Tuning a nanobody against a secreted actinomycete protein

A tyrosine on one of the target's strands lies among the residues this nanobody covers, along with a second tyrosine, several aliphatic side chains and an aspartate. The target is a secreted protein from Actinomycetes, possibly just one domain of it. All structures and binding effects here are computed, and none has been measured.

Target sequence: MVGALVTTIASPAFAGQNASVYCGLTKSDSVGTWNNCGYAQFLSNSIYGVGEELLVVTDLNDDGWSAAVQNYRYDMADPGPYLGIAGGINTDREYRLHMPEGTKIKFRVCPYKVNAGLYTSLCGPWVTGVA

Starting nanobody: QVQLQESGGGLVQPGGSLRLSCAASGSISGFLPVGWYRQAPGKQREQVATIFFGGFKLYADSVKGRFTISRDNAKNTVYLQMNSLKPEDTAVYYCNADYITDSGGLVDSWGQGTQVTVSS

Structure prediction before any mutation:
Amino acid sequence: MVGALVTTIASPAFAGQNASVYCGLTKSDSVGTWNNCGYAQFLSNSIYGVGEELLVVTDLNDDGWSAAVQNYRYDMADPGPYLGIAGGINTDREYRLHMPEGTKIKFRVCPYKVNAGLYTSLCGPWVTGVA
Amino acid sequence: QVQLQESGGGLVQPGGSLRLSCAASGSISGFLPVGWYRQAPGKQREQVATIFFGGFKLYADSVKGRFTISRDNAKNTVYLQMNSLKPEDTAVYYCNADYITDSGGLVDSWGQGTQVTVSS
């Protein structure tokens, strides 16, 4: 399994489910590891409180492509997909979400360029978070 | 595998300060988000502060203005400066970090925790 991690924050059965995922680019980092296109994390019980979820996307590579988080919001009548974009070199972009408890978000990270859209063959895997 | 080690906990009086450190050992290319969490006896573990790779910081409302999270990438260490401590800050404090392994997998790690006790 490459590029996806699902974790639970806090202990009780209805605490929701955090999730994180990355997209890996094909280049090695000069420090001797992966040179990844981007990373995203869903925080089910964000520090803003219950029902105040957070989706953060981070651009990890300055190769002329941004990192985008493509997501489906199953708490909404039109679940999407929706797109969040890290706007800038080595930046995070956060989206504050308001989701009913137990509802789901499915997301992945892709390389993105304005004139080309998502580079879908290089997207990371889909992962699901629960509010 | 990356190992996280918390330090800096202890016993302090109300209004005092402590600085927690979370140091990584092992082979990593760097941290992605790093978070501080705390758990008091009989309570759920709660998020206290998180710093993301690009510098975005989150703080629980209960600690805003009192706690500051920071990162020293050269030392693979994240700090939590805790000022104006209150008895309700008493807990075991844990750090958690996401990282990408040399083989390209995404993994998270938790430290073993450090006790902070605020009492008069």

Numbering runs sequentially along each chain, with no antibody scheme applied. Substitutions are always in the binder, and each mutant is compared with the template, meaning the best design so far.

L32I changes a CDR1 leucine that rests against the target's Tyr39 and Leu60. With it, the binder is predicted to bind far more loosely, and the model finds no reliable pose. Isoleucine is just as greasy but branches closer to the backbone, so this spot probably selects for shape.

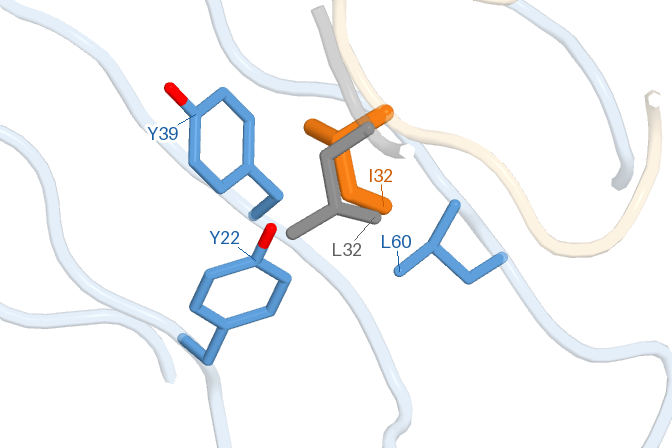
L32I near target Tyr22, Tyr39 and Leu60, with the old side chain gray, the new one orange and target residues blue. Here and below, any dashes link polar atoms that lie close in one sampled model; some don't hold up in repeat predictions, and the text doesn't count them.

G54I replaces a CDR2 glycine whose backbone hydrogen bonds to the target's Asp92. Predicted binding drops sharply, and no dependable complex forms. Glycine allows tight turns and close approach, and a bulky side chain may interfere with either.

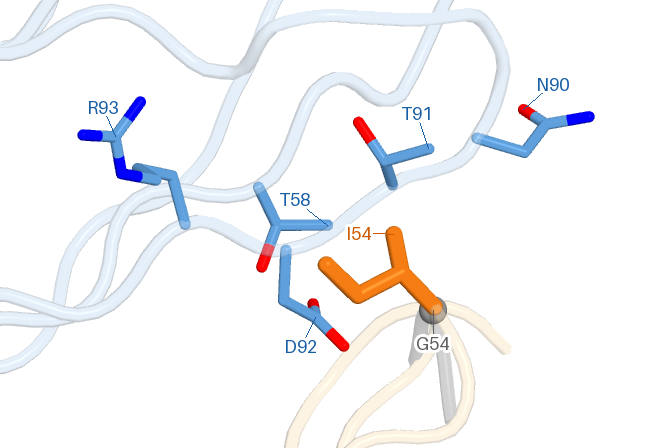
G54I laid onto the template's pose, near target Thr58, Asn90 and Asp92.

I100M alters a CDR3 isoleucine lying against the target's Tyr22 and Asn36. This substitution is expected to make binding much weaker. The mutant cannot be placed with confidence, perhaps because flexible methionine makes a poorer partner for the ring than compact isoleucine.

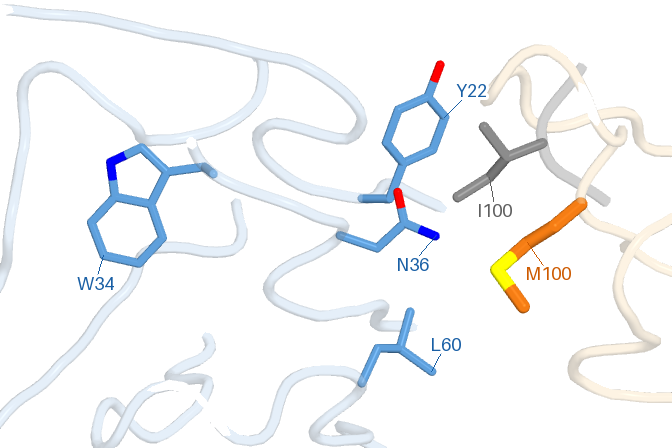
I100M near target Tyr22, Trp34 and Asn36.

S29T adds a methyl group to a CDR1 serine that has no consistent contact with the target. It is predicted to reduce affinity, and the pose becomes uncertain. The contacts do not explain this result.

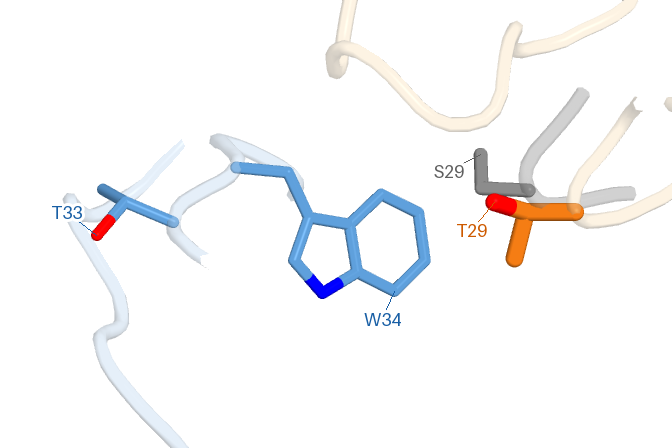
S29T near target Thr33 and Trp34.

Consider G54P with D102N. The binder's Gly54 makes the backbone bond to target Asp92, while its Asp102, in CDR3, has no regular partner. Computed affinity is greatly lowered, with no trustworthy pose. Proline restricts the backbone and lacks an amide hydrogen, making it a plausible culprit, but the pair cannot be separated.

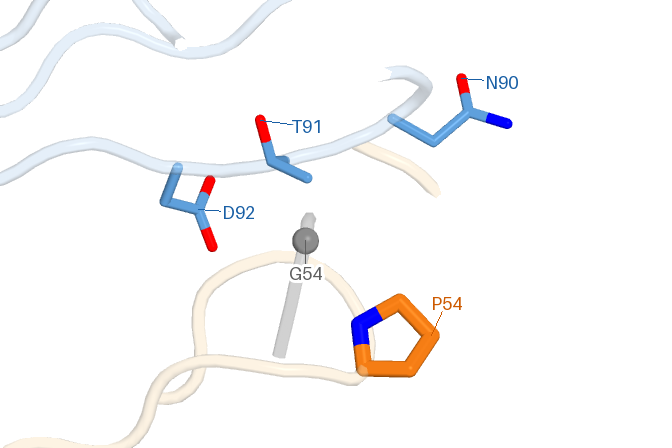
G54P laid onto the template's pose, near target Asn90, Thr91 and Asp92.

F53L and L58Q come together in CDR2. Phe53 sits against the target's Thr58, Leu60 and Asn90, and Leu58 against its Ile47, Tyr48 and Leu54. This mutant is predicted to bind far less strongly, and it has no convincing docked position. One substitution removes a ring and the other brings an amide to an oily patch, so either could be responsible.

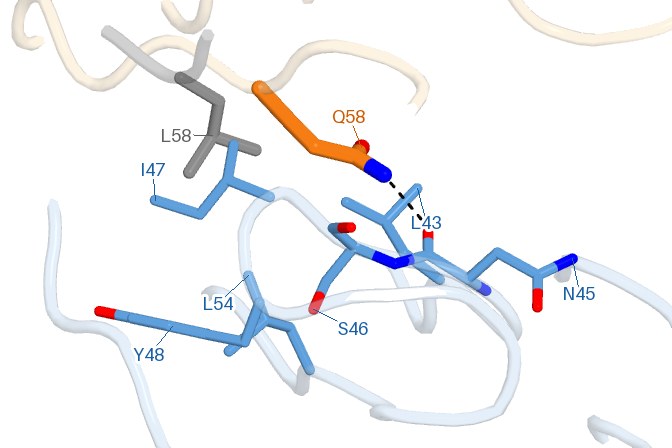
L58Q near target Ile47, Tyr48 and Leu54.

L58T alone changes that same leucine beside target Ile47, Tyr48 and Leu54. The binder is again expected to hold the target much more loosely, and its placement is unresolved. Threonine is shorter and, like glutamine, more polar, which suggests that this patch needs a hydrophobic side chain with enough reach.

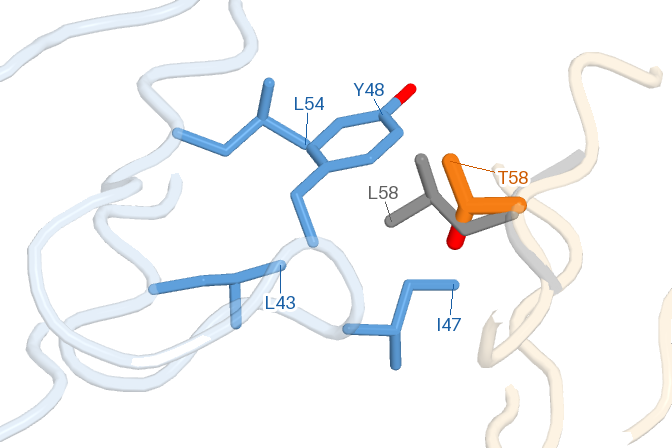
L58T laid onto the template's pose, near target Leu43, Ile47, Tyr48 and Leu54.

G104V replaces the CDR3 glycine whose backbone hydrogen bonds to the target's Tyr22. Modelled binding falls, and no reliable pose emerges. Valine may prevent the loop from taking the shape that bond requires.

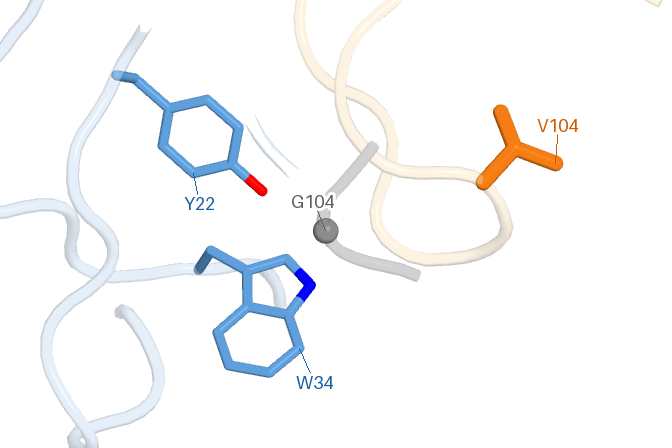
G104V laid onto the template's pose, near target Tyr22 and Trp34.

S29Y puts a large ring in place of the binder's Ser29, which has no lasting target contact. It is expected to make binding weaker, and the docking is again uncertain. Both a small and a large addition fare poorly here, hinting at an effect on CDR1 conformation, though the contacts offer no evidence.

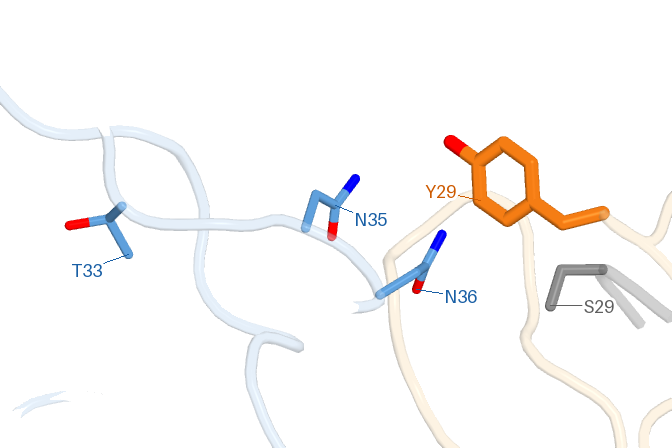
S29Y near target Thr33, Asn35 and Asn36.

F52W enlarges a CDR2 phenylalanine that leans on the target's Val56. It is predicted to enhance affinity. Tryptophan keeps Val56, reaches target Leu43 and Leu54, and hydrogen bonds to Gln41, although the binder's Leu58 loses touch with Leu54. The indole likely suits this spot because it offers both a broad nonpolar face and an NH donor. This mutant becomes the template.

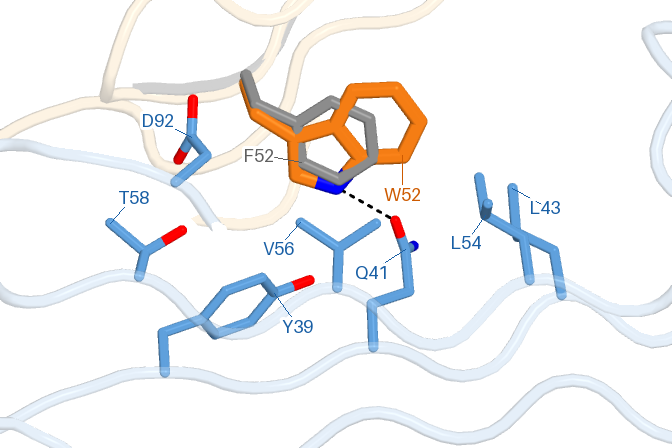
F52W near target Gln41, Leu43, Leu54 and Val56.

Take D108N, which neutralizes a CDR3 aspartate with no steady partner on the target. Computed affinity is greatly raised. Asn108 settles against target Leu5 and Thr7, and the binder's Leu106 gains a contact with Ser20 relative to the template. A neutral amide is probably easier to bury beside a leucine than a carboxylate is. The template now carries F52W and D108N.

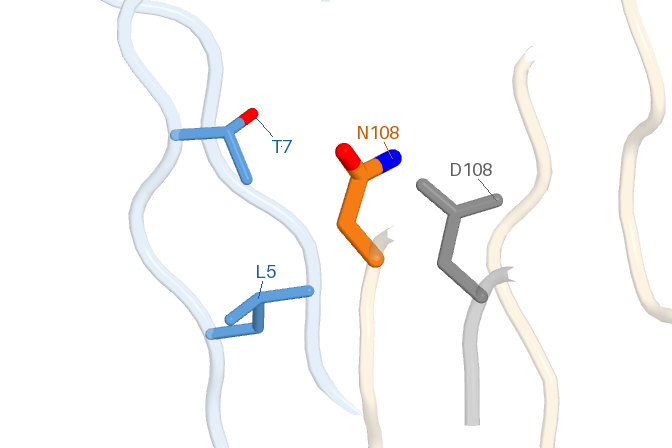
D108N near target Leu5 and Thr7.

D98N makes the same exchange at a CDR3 aspartate that hydrogen bonds to the target's Ser20 and Tyr39 and lies against the Tyr39 ring. This mutant is predicted to bind less strongly. Asn98 loses those bonds and only grazes Tyr39 and Gln41, while the binder's Pro33 picks up Gln41. The target's hydroxyl groups seem to prefer a carboxylate, so the value of removing a charge depends on its partners.

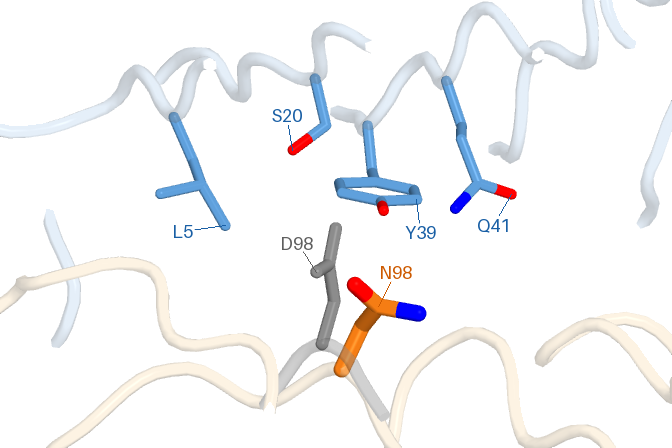
D98N near target Ser20, Tyr39 and Gln41.

W52F comes paired with G54L. Trp52 bonds to target Gln41 and touches Leu43, Leu54, Val56 and Asp92, while Gly54 makes its backbone bond to Asp92. The binder is predicted to bind far more loosely, with no credible pose. Undoing the tryptophan and crowding the glycine position could both contribute, in unknown shares.

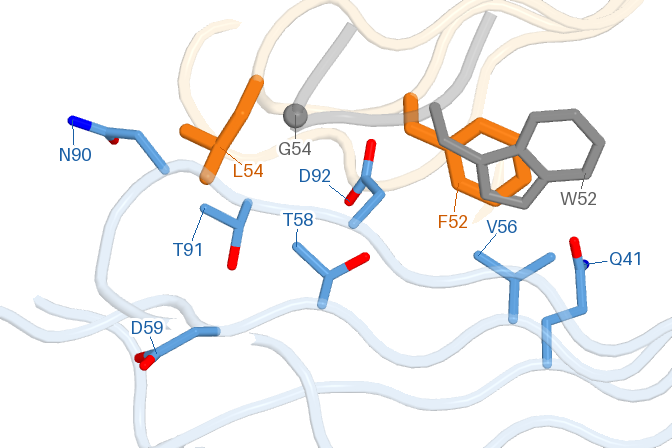
W52F and G54L near target Gln41, Val56, Thr58 and Asp92.

L106Y changes a CDR3 leucine nestled among the target's Ala4, Leu5, Ser20, Val21, Tyr22 and Tyr39. Predicted binding drops steeply. Of those partners, tyrosine keeps only Tyr22. Elsewhere, the binder's Gln47 loses a hydrogen bond to the backbone of target Asn45, and its Phe56 gains contact with Leu54 and Val56. The hollow apparently fits leucine closely, and a long, flat ring may shift the whole binder.

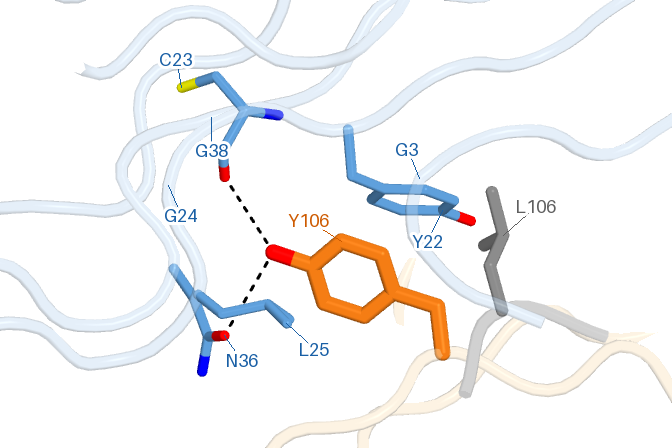
L106Y near target Gly3, Tyr22, Leu25 and Asn36.

I100N puts an amide in place of the isoleucine that, in this template, rests on target Tyr22. The substitution is expected to weaken binding. Asn100 still touches Tyr22, so the contacts alone do not explain the loss. Together with the methionine result, it suggests a preference for a branched, nonpolar side chain.

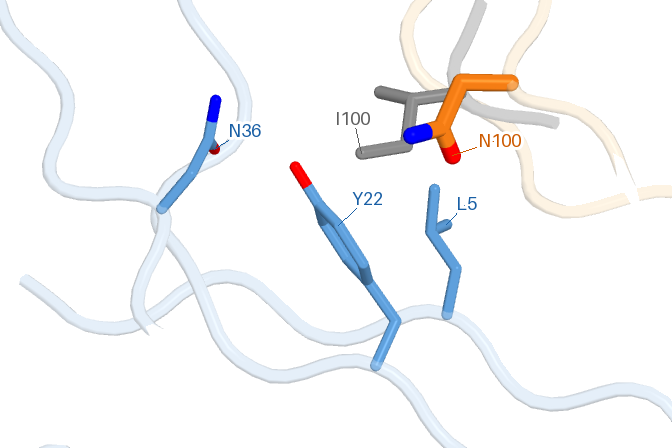
I100N near target Leu5, Tyr22 and Asn36.

G55S is combined with L106A. The binder's Gly55 bonds through its backbone to target Asp92, and Leu106 fills the hollow beside Tyr22 and Tyr39. The pair is predicted to reduce affinity greatly, leaving no well-defined complex. Alanine could leave a cavity and serine could strain the CDR2 turn, but neither is tested alone.

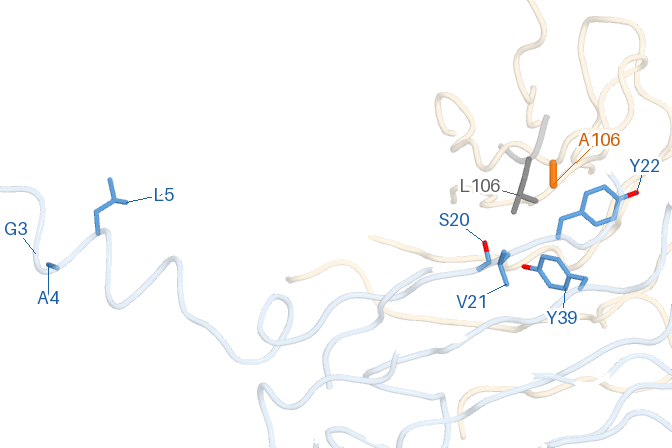
L106A near target Ala4, Leu5, Val21, Tyr22 and Tyr39.

Consider G30I with F56L. Gly30, in CDR1, has no consistent target contact, while Phe56, in CDR2, lies against target Asp92 and Glu94 and bonds to Asp92 through its backbone. Modelled affinity is raised. Leu56 keeps those interactions and adds target Val56, whereas Ile30 only brushes Asn36 and Leu60. The binder's Ala60 also meets target Ile47, and Trp52 lets go of Leu43. Leucine may fit more snugly than the ring, but neither substitution can be credited separately. Both join the template.

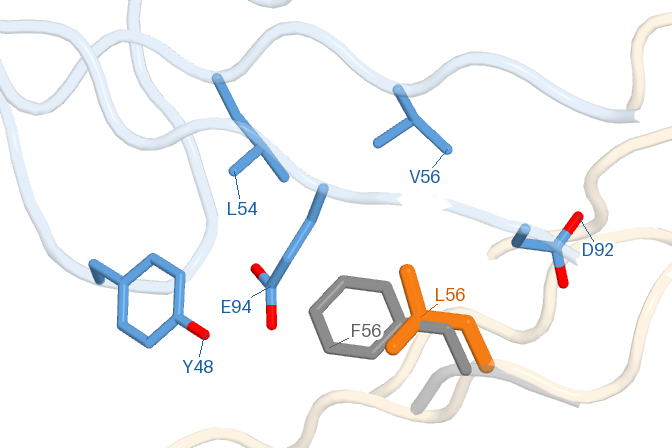
F56L near target Val56, Asp92 and Glu94.

The best design overall carries G30I, F52W, F56L and D108N. It is predicted to bind far better than the starting nanobody, with a confidently modelled interface.

Final nanobody: QVQLQESGGGLVQPGGSLRLSCAASGSISIFLPVGWYRQAPGKQREQVATIWFGGLKLYADSVKGRFTISRDNAKNTVYLQMNSLKPEDTAVYYCNADYITDSGGLVNSWGQGTQVTVSS

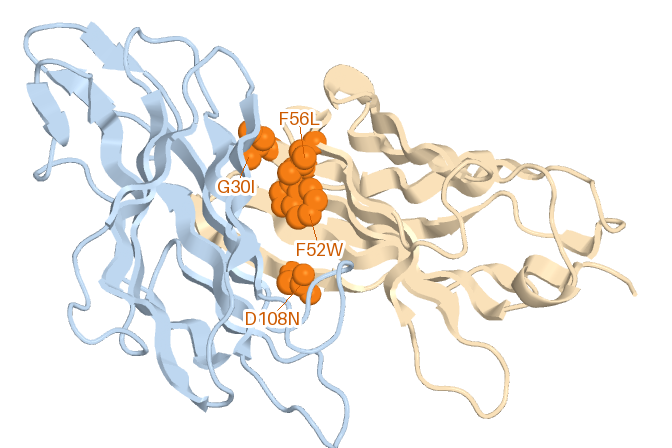
The final complex, with the target pale blue, the binder pale orange and the side chains that differ from the start as orange spheres.

Around the target's Tyr22 and Tyr39, the predictions favor closely fitted aliphatic side chains: the binder's Leu32, Ile100 and Leu106. Its Asp98 supplies a carboxylate to the Ser20 and Tyr39 hydroxyls, and its Gly104 offers a backbone bond to Tyr22. Beside target Leu5 and Thr7, they favor neutral Asn108 over an acid.

Along CDR2, they favor Trp52, which pairs a bond to target Gln41 with cover for Leu54 and Val56, and hydrophobic Leu58 against target Ile47 and Tyr48. Target Asp92 is held by the backbone of binder residues 54 to 56, where glycine is preferred at 54. The case for Phe53, Gly55, Leu56 and Ile30 is less certain, since each is changed only in a pair.

The changes to avoid, by these predictions, are bulk at the binder's Gly54 or Gly104, polar groups at Leu58 or Ile100, a ring at Leu106, and loss of the charge at Asp98. Even mild exchanges at Leu32, Ile100 and Ser29 are disfavored, although Ser29 makes no steady contact with the target.